# A minibinder against the enamine deaminase RidA

The starting design is a 90-residue minibinder that lays its second strand along a strand of the enamine deaminase RidA, while the residues that follow lie against a neighbouring target helix.

Target sequence: MGIGDVAAQTEQVLKNIEATLAAAGARLEHVVKWTVYVVHGHSARAGFEVFMRYGGKRGKPPALTVVFVAALADPNFLVEIEAIAVVPEP

Starting design: SFSDDPNDPNAPLAVELSKDAAGRLVVTIRAAPVPVPAKRIAERLAPLIERQFGGPEAVRLFLRDGPDGPEVRLFRRPPGSDEFVPTRLR

Backbone model:
């Protein structure tokens, strides 16, 4: 996965989050806060477009913060995302 | 290789479960742009599964790593039953 592949990395991150939410009884629509970390020097636009297509067409929009960082823990990572979700009652 | 230590800052998936002031289950997830196997999701959820359901005899997990991503489903055996039925974290 190359340097210019922010969109592909964003999709993989969202799949990881969606699977984890599902295991806990939630879906992407239950996220109330997103924090997106993008490595400085890379455009957030392509990743934002994936994010909106994949996880953003819900009713009430969640809060969103986008942060540019010098690096992530692995130098191959261009994006990481944190999500806070409230699991619906049965 | 994928880190098994949930306290490792390089771990591709971090999950925290908590309750808000209203008693609702809150899931906080940080995810990296690498595929996360269903087994790793289950391992991150294991402390809550054990706390909520007791030992491993009370809950069975279905794990699948498919083309659409990892899947983790929980099943419990109701008291006095021979059959496992779907369940979820609360």
């Amino acid at each position: 996965m190359g340097i210019g592949d922010v969109a592909a990395q964003t999709e993989q991150v969202l799949k990881n989050i969606e699977a984890t939410l599902a295991a806990a009884g939630a879906r992407l629509e239950h996220v109330v806060k997103w924090t997106v970390y993008v490595v400085h020097g890379h455009s957030a636009r392509a990743g934002f477009e994936v994010f909106m297509r994949y996880g953003g067409k819900r009713g009430k929009p969640p809060a969103l913060t986008v942060v540019f960082v010098a690096a992530l823990a692995d130098p191959n990572f261009l994006v990481e995302i944190e999500a806070i979700a409230v699991v619906p009652e049965p | 290789s994928f880190s098994d230590d949930p306290n490792d800052p390089n771990a591709p998936l971090a999950v925290e479960l908590s309750k808000d002031a209203a008693g609702r289950l809150v899931v906080t997830i940080r995810a990296a742009p690498v595929p996360v196997p269903a087994k790793r999701i289950a391992e991150r959820l294991a402390p809550l599964i054990e706390r909520q359901f007791g030992g491993p005899e009370a809950v069975r997990l279905f794990l699948r790593d498919g083309p659409d991503g990892p899947e983790v489903r929980l099943f419990r055996r109701p008291p006095g039953s021979d059959e496992f039925v779907p369940t979820r974290l609360r």

All structures and outcomes here are computed rather than measured, with each effect judged by comparing predicted interfaces.

The binder's L25, V27, I29 and A31 form backbone hydrogen bonds with target V87, A85, A83 and I81, respectively, and R30 makes a salt bridge with target E80. The I29 side chain reaches target I17, T20 and L21 on the helix. The loop from A32 to V36 passes target Q12, N16 and F77, while I41 and L45 cover target A19, T20 and A23.

Each trial edits the parent, meaning the best design so far, and is compared with it. Residues belong to the binder unless marked as the target's.

## The target helix and the rim of the interface

Trial 1 makes the edits P35A and L45R, and the result is expected to be a weaker binder. P35 rests against target Q12, which alanine only grazes. L45 covers target A23, whereas arginine finds no lasting partner, and P70 also leaves target A19. A long, charged side chain is probably a poor match for an alanine's methyl group, though losing the rigid proline may matter too. Neither edit is kept.

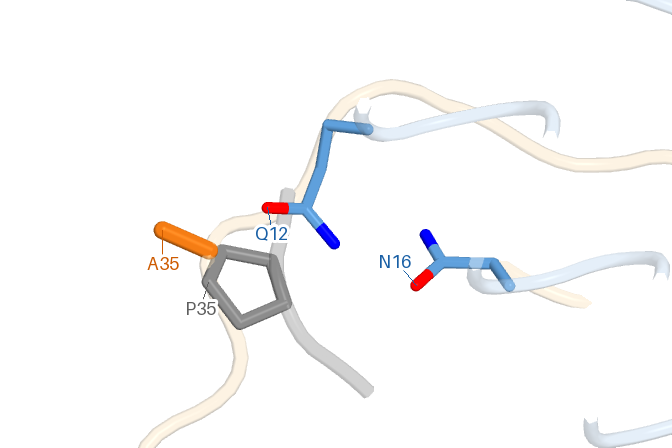
P35A near target Q12 and N16, with the old side chain in gray, the new one in orange and target residues in blue. Dashes in these pictures mark polar contacts in a single prediction; the text follows the consensus of the predictions, so the two can differ.

Trial 2, A31M with P35H, is also expected to give a weaker binder. A31 ends the paired strand and faces target I17. Methionine keeps the backbone bond to target I81 and reaches further, to target V13 and N16, but the backbone of A32 loses its hydrogen bond to target N16. H35 hardly meets target Q12. Extra bulk at position 31 may push the loop out of place, although either edit could be responsible.

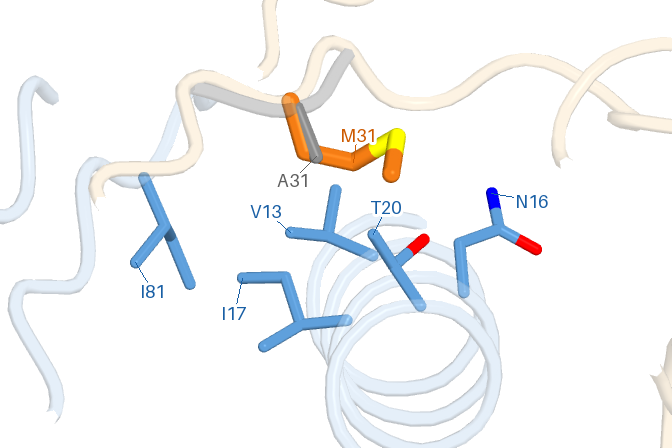
A31M among target V13, N16, I17, T20 and I81.

In trial 3, P70G and R88Y leave predicted binding about the same, so the parent stays. Glycine gives up the contact with target A19. Tyrosine trades the hydrogen bond from R88 to the backbone of target G25 for contact with target G25, R27 and P88, and L89 comes away from target A24. These changes at the rim either cancel or count for little.

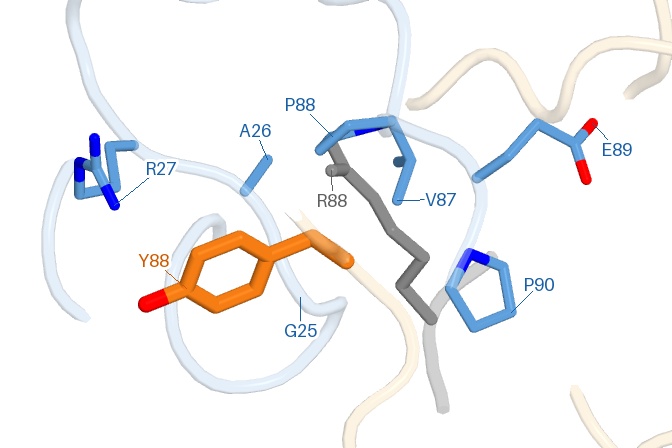
R88Y near target G25 to R27 and V87 to P90, with the old binder laid onto the new pose.

Trial 4 pairs N10G with A32S and is expected to bind much as the parent does. Glycine loses most of the contact N10 has with target A73, and L89 again leaves target A24. Serine, like alanine, lies against target F77 and E80 and bonds to target N16. That bond comes from the backbone, so it does not call for a particular side chain.

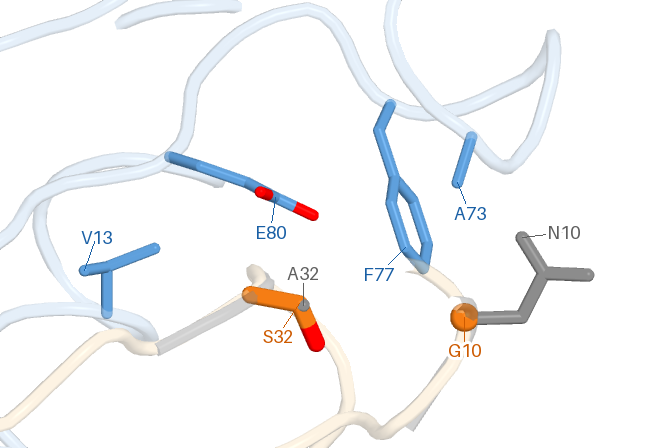
A32S and N10G with target V13, A73, F77 and E80.

V15I and P70R, in trial 5, likewise make little difference to predicted binding. Isoleucine meets target T20 as valine does, while arginine loses the proline's contact with target A19. I41 leaves target A19 and T20, V72 leaves target A23, and I49 arrives at target A24. The nonpolar cover on the helix seems able to rearrange somewhat without a net cost.

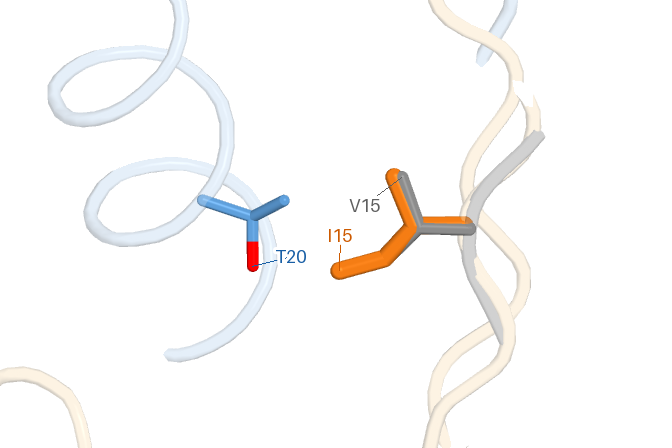
V15I beside target T20.

Trial 6 introduces A32M and P33K, with no real change in expected strength. Methionine keeps the backbone bond to target N16 and the contacts with target F77 and E80. Lysine retains the proline's contacts with target Q9 and F77 but misses target V13. This part of the loop appears to have room for long, flexible side chains.

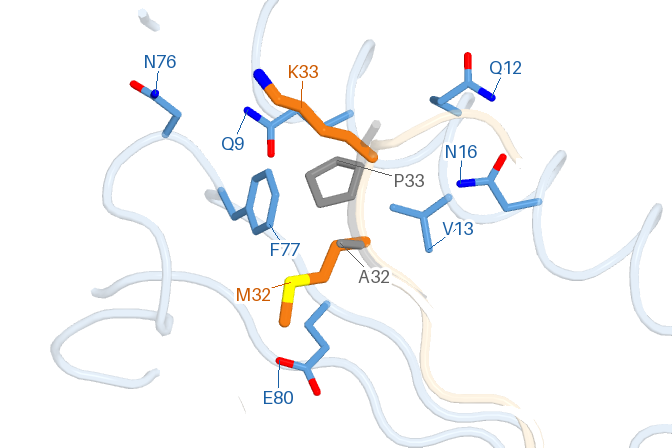
P33K and A32M with target Q9, Q12, V13, N16, N76, F77 and E80.

With L45A and L89A, trial 7 is expected to be a weaker binder. A45 scarcely reaches target A23, and A89 loses target A24. P70 and V72 also come off the helix, although I49 gains target A24. The contacts of L89, P70 and V72 each disappear harmlessly in earlier trials, so the shortened L45 is the likelier cause. Target alanines project very little, and covering them probably takes a sizeable nonpolar side chain.

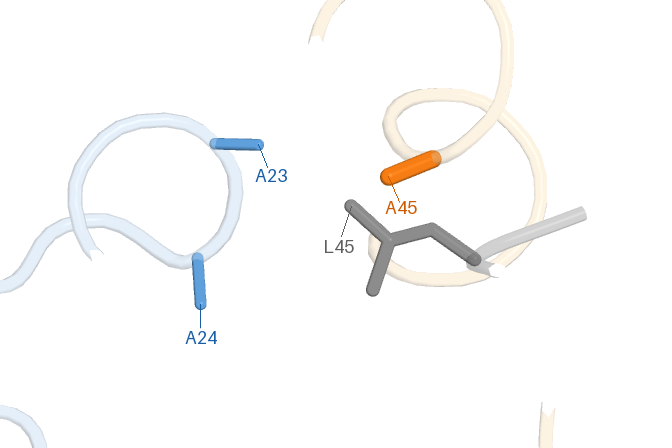
L45A next to target A23 and A24.

## The paired strand and its exit loop

Trial 8 combines A31V and A32L, and the expectation is a weaker binder. Valine keeps the strand bond and adds contacts with target V13 and N16, while leucine preserves what A32 does. R30 gains side-chain packing with target E80, and N10 loses target A73. The contacts alone do not explain the decline. Since position 32 accepts serine and methionine, a reasonable inference is that branched valine crowds the space between the target's strand and helix.

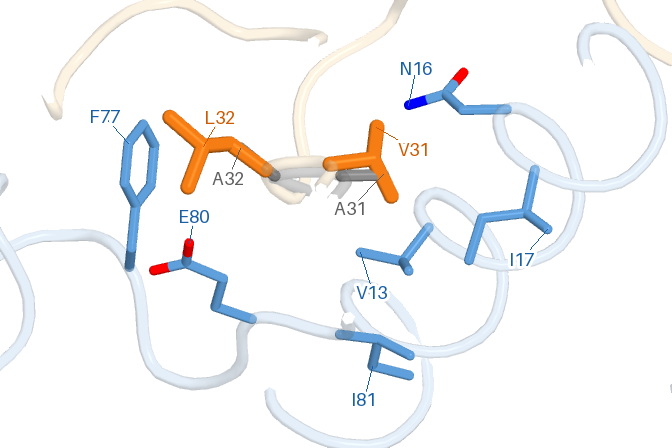
A31V and A32L among target V13, N16, I17, F77, E80 and I81.

Trial 9, V27I with A32F, is predicted to be on a par with the parent. Isoleucine keeps the backbone bond to target A85 and the contact with target V87, and now also leans on target A85. Phenylalanine has the same partners as A32, while N10 and L89 lose their rim contacts. Both edited positions appear to accept more bulk without an evident benefit.

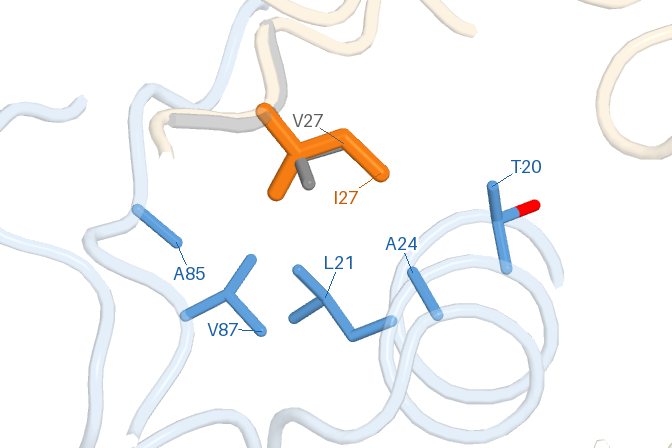
V27I with target T20, L21, A24, A85 and V87.

The edits in trial 10 are A31H and P35N, which are expected to make a weaker binder. Histidine keeps the alanine's contacts and forms its own hydrogen bond to target N16. However, A32 loses its backbone bond to that residue, V36 moves off it, and N35 only brushes target Q12 and N16. As in trial 2, new contacts at position 31 may come at the expense of the loop's fit, though the loss of P35 again clouds the reading.

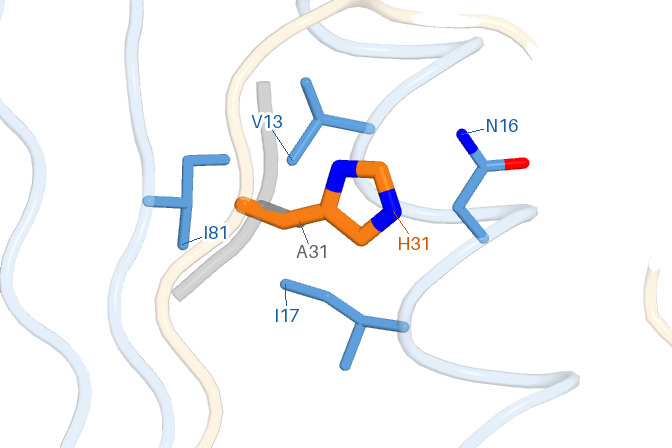
A31H among target V13, N16, I17 and I81.

## Outer loops and the salt bridge

Trial 11 makes P37R and F53L, and this design is expected to be a stronger binder. Neither position has a lasting contact with the target before or after. Elsewhere, V27 gains target A24, R30 gains target E82 and I41 gains target A23, while N10, T28 and V36 stop resting against target A73, E82 and N16, respectively. The edits may act through the binder's own shape, but the contacts give no direct explanation. Both are carried forward in the new parent.

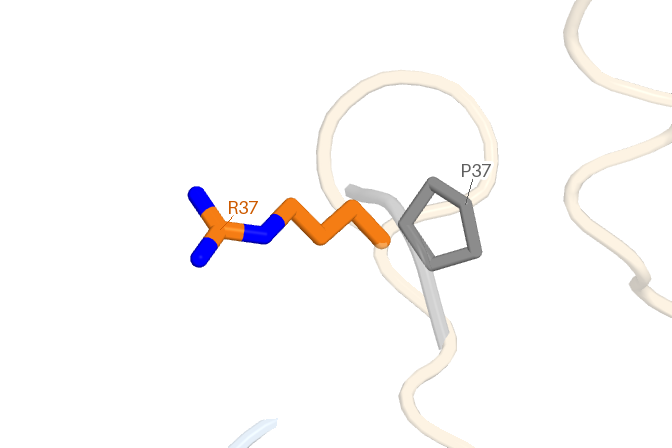
P37R, with no target residue close enough to be drawn.

Against that parent, R30V and I41T in trial 12 are expected to yield a weaker binder. Valine still touches target E82 but has no charge with which to bridge to target E80. The smaller, polar threonine loses the isoleucine's hold on target A19, T20 and A23. A46 and I49 move onto target A23 and T28 returns to target E82, while V27 and P35 shed contacts. The lost charge pair and the lost nonpolar cover are both plausible causes.

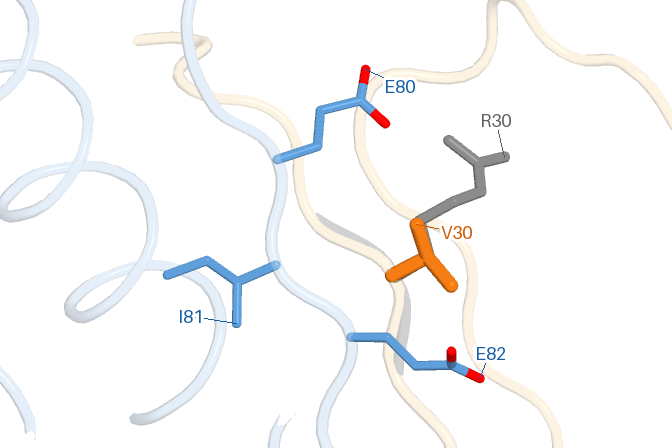
R30V opposite target E80, I81 and E82.

Trial 13 makes P56A and P78K, and a stronger binder is expected. Both are loop positions without a lasting target contact in either design, and the only interface change is that V27 draws away from target A24 and V87. The contacts do not account for the gain. Replacing proline frees the backbone and restores an amide hydrogen, which might let the binder's fold settle differently. These edits join P37R and F53L in the parent.

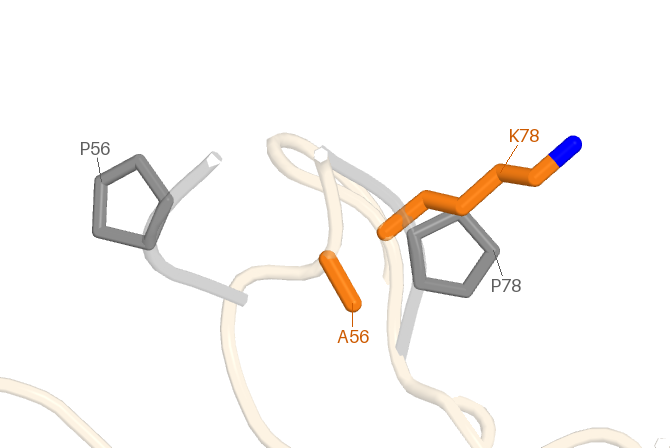
P56A and P78K, with the old binder laid onto the new pose and no target residue near enough to be drawn.

## Between the target strand and helix

In trial 14, V27A with V36Y is expected to be a weaker binder. Alanine preserves the backbone bond to target A85. In the parent, the backbone of V36 bonds to target N16, but tyrosine loses that bond and only skims target Q12 and N16. L45 and L48, which both cover target A24 in the parent, give way to I49. The large ring may unseat the loop, or the smaller residue 27 may loosen the packing nearby.

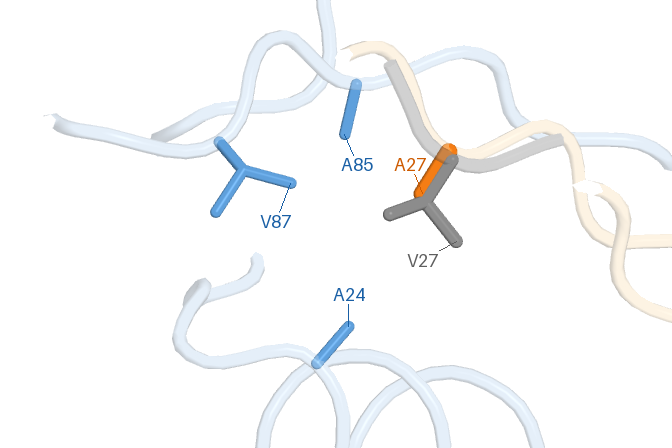
V27A near target A24, A85 and V87.

Trial 15 pairs V27A with I29T and is expected to be a much weaker binder. Both strand bonds survive, and threonine still touches target I17 and L21 while making a hydrogen bond to target T20. L13 and L17 gain helix contacts, but P35 leaves target Q12, V36 loses its bond to target N16, and I41 leaves target T20. The fall is larger than in trial 14, which shares V27A, so suspicion rests on I29T. A hydroxyl group and its hydrogen bond probably cannot replace isoleucine's bulk in this largely nonpolar groove.

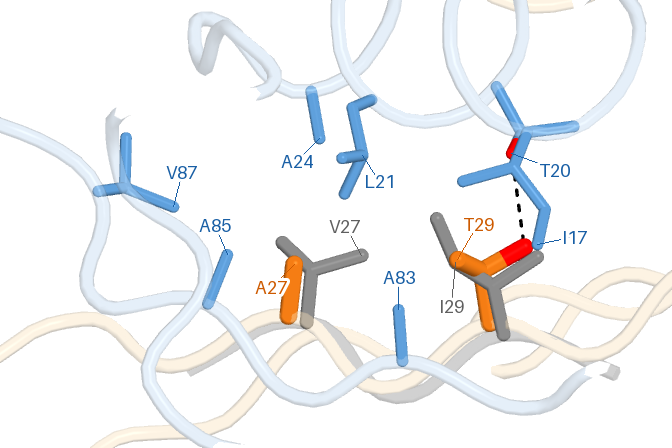
I29T and V27A with target I17, T20, L21, A24, A83, A85 and V87.

V34I and L48G make trial 16, where a weaker binder is expected. Isoleucine reproduces the valine's backbone bond to target N16 and its contact with target F77. Glycine loses the contact L48 makes with target A24. That makes L48G the likelier cause, whether through lost nonpolar cover or a more flexible backbone.

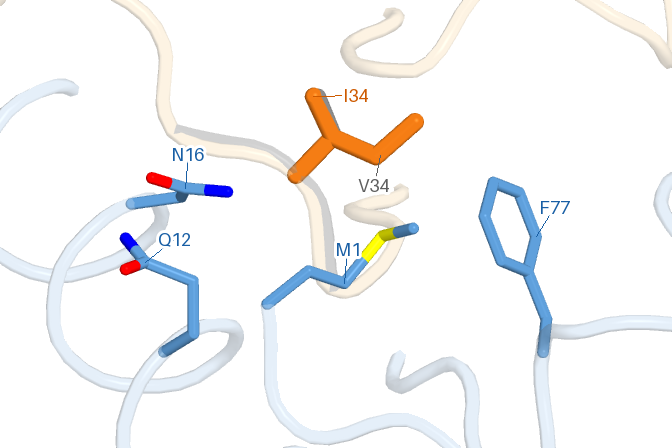
V34I near target M1, Q12, N16 and F77.

Trial 17, with V15I and V26I, is expected to bind about as well as the parent, and is not carried forward. I15 again rests on target T20. V26 only brushes target I84, A85 and V86, whereas isoleucine settles against target V86, and V27 regains target V87. As in trial 9, added contact along the strand brings no clear advantage.

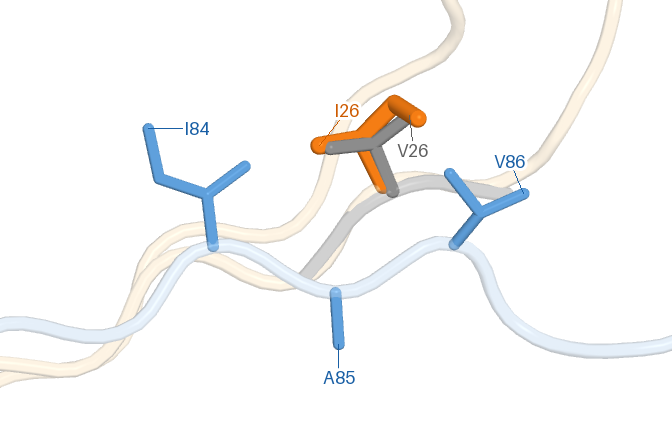
V26I alongside target I84, A85 and V86.

For trial 18, I41T and L48A are expected to produce a weaker binder. Threonine again loses target A19, T20 and A23, and alanine falls short of target A24. A42 picks up target A23, while V36 loses its bond to target N16. With R30 unedited this time, the result supports the inference that the helix needs cover from large aliphatic side chains, though the shares of the two edits are unknown.

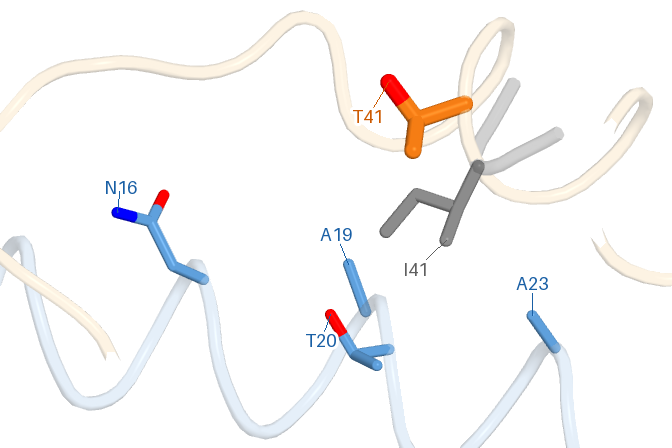
I41T facing target N16, A19, T20 and A23.

Trial 19 combines A31P with L48A, and the design is expected to be a far weaker binder. Proline touches target V13, N16 and I17, but it has no amide hydrogen to donate, and the backbone bond to target I81 disappears. A48 again misses target A24. A32 leaves target E80, V36 loses its bond to target N16 and I41 leaves target A19, though V27 gains target L21. Trial 18 shares L48A and suffers less, which suggests that broken strand pairing does much of the damage.

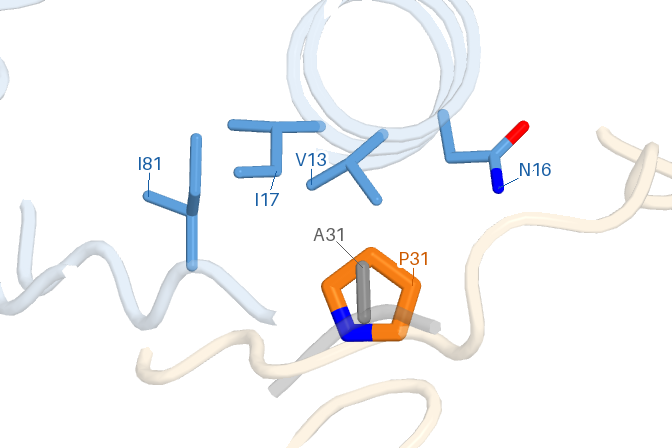
A31P among target V13, N16, I17 and I81.

## The whole interface

The best design is that of trial 13, which carries P37R, F53L, P56A and P78K. It is expected to be a much stronger binder than the starting design, and its interface is predicted with confidence.

Final design: SFSDDPNDPNAPLAVELSKDAAGRLVVTIRAAPVPVRAKRIAERLAPLIERQLGGAEAVRLFLRDGPDGPEVRLFRRKPGSDEFVPTRLR

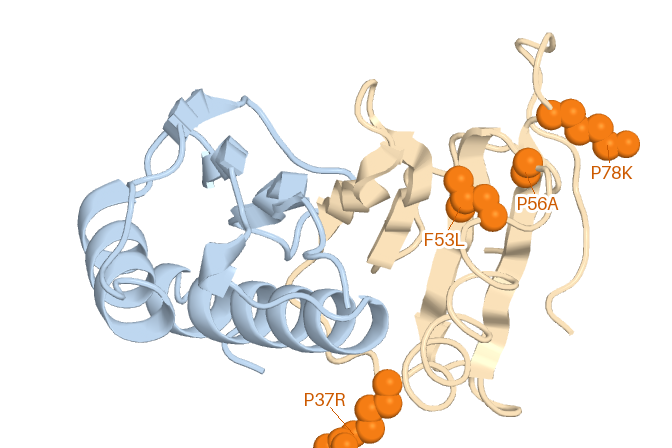
The final complex, with the target in pale blue, the binder in pale orange and side chains that differ from the start as orange spheres.

The predictions favor a binder that extends the target's sheet, pairing the backbones of positions 25, 27, 29 and 31 with target V87, A85, A83 and I81. Position 29 appears to need a bulky nonpolar side chain such as isoleucine against target I17, T20 and L21. Position 31 does best as alanine, since every design with something larger fares worse, though each also carries a second edit. Arginine at position 30 complements target E80.

Beyond the strand, the predictions favor a loop that offers the backbones of positions 32, 34 and 36 to target N16, with proline at 35 against target Q12. They also favor large aliphatic residues at 41, 45 and 48 over target A19, T20, A23 and A24. Position 32 and the rim positions 10, 70 and 88 are comparatively forgiving. The gains come from loop edits without direct target contacts, so such positions are worth exploring once the interface is in place.

The changes to avoid, by these predictions, are proline or added bulk at 31, a small polar residue at 29, and small, polar or charged replacements for the aliphatic residues over the helix. A new side-chain contact is unlikely to help if it costs a backbone hydrogen bond to target I81 or N16.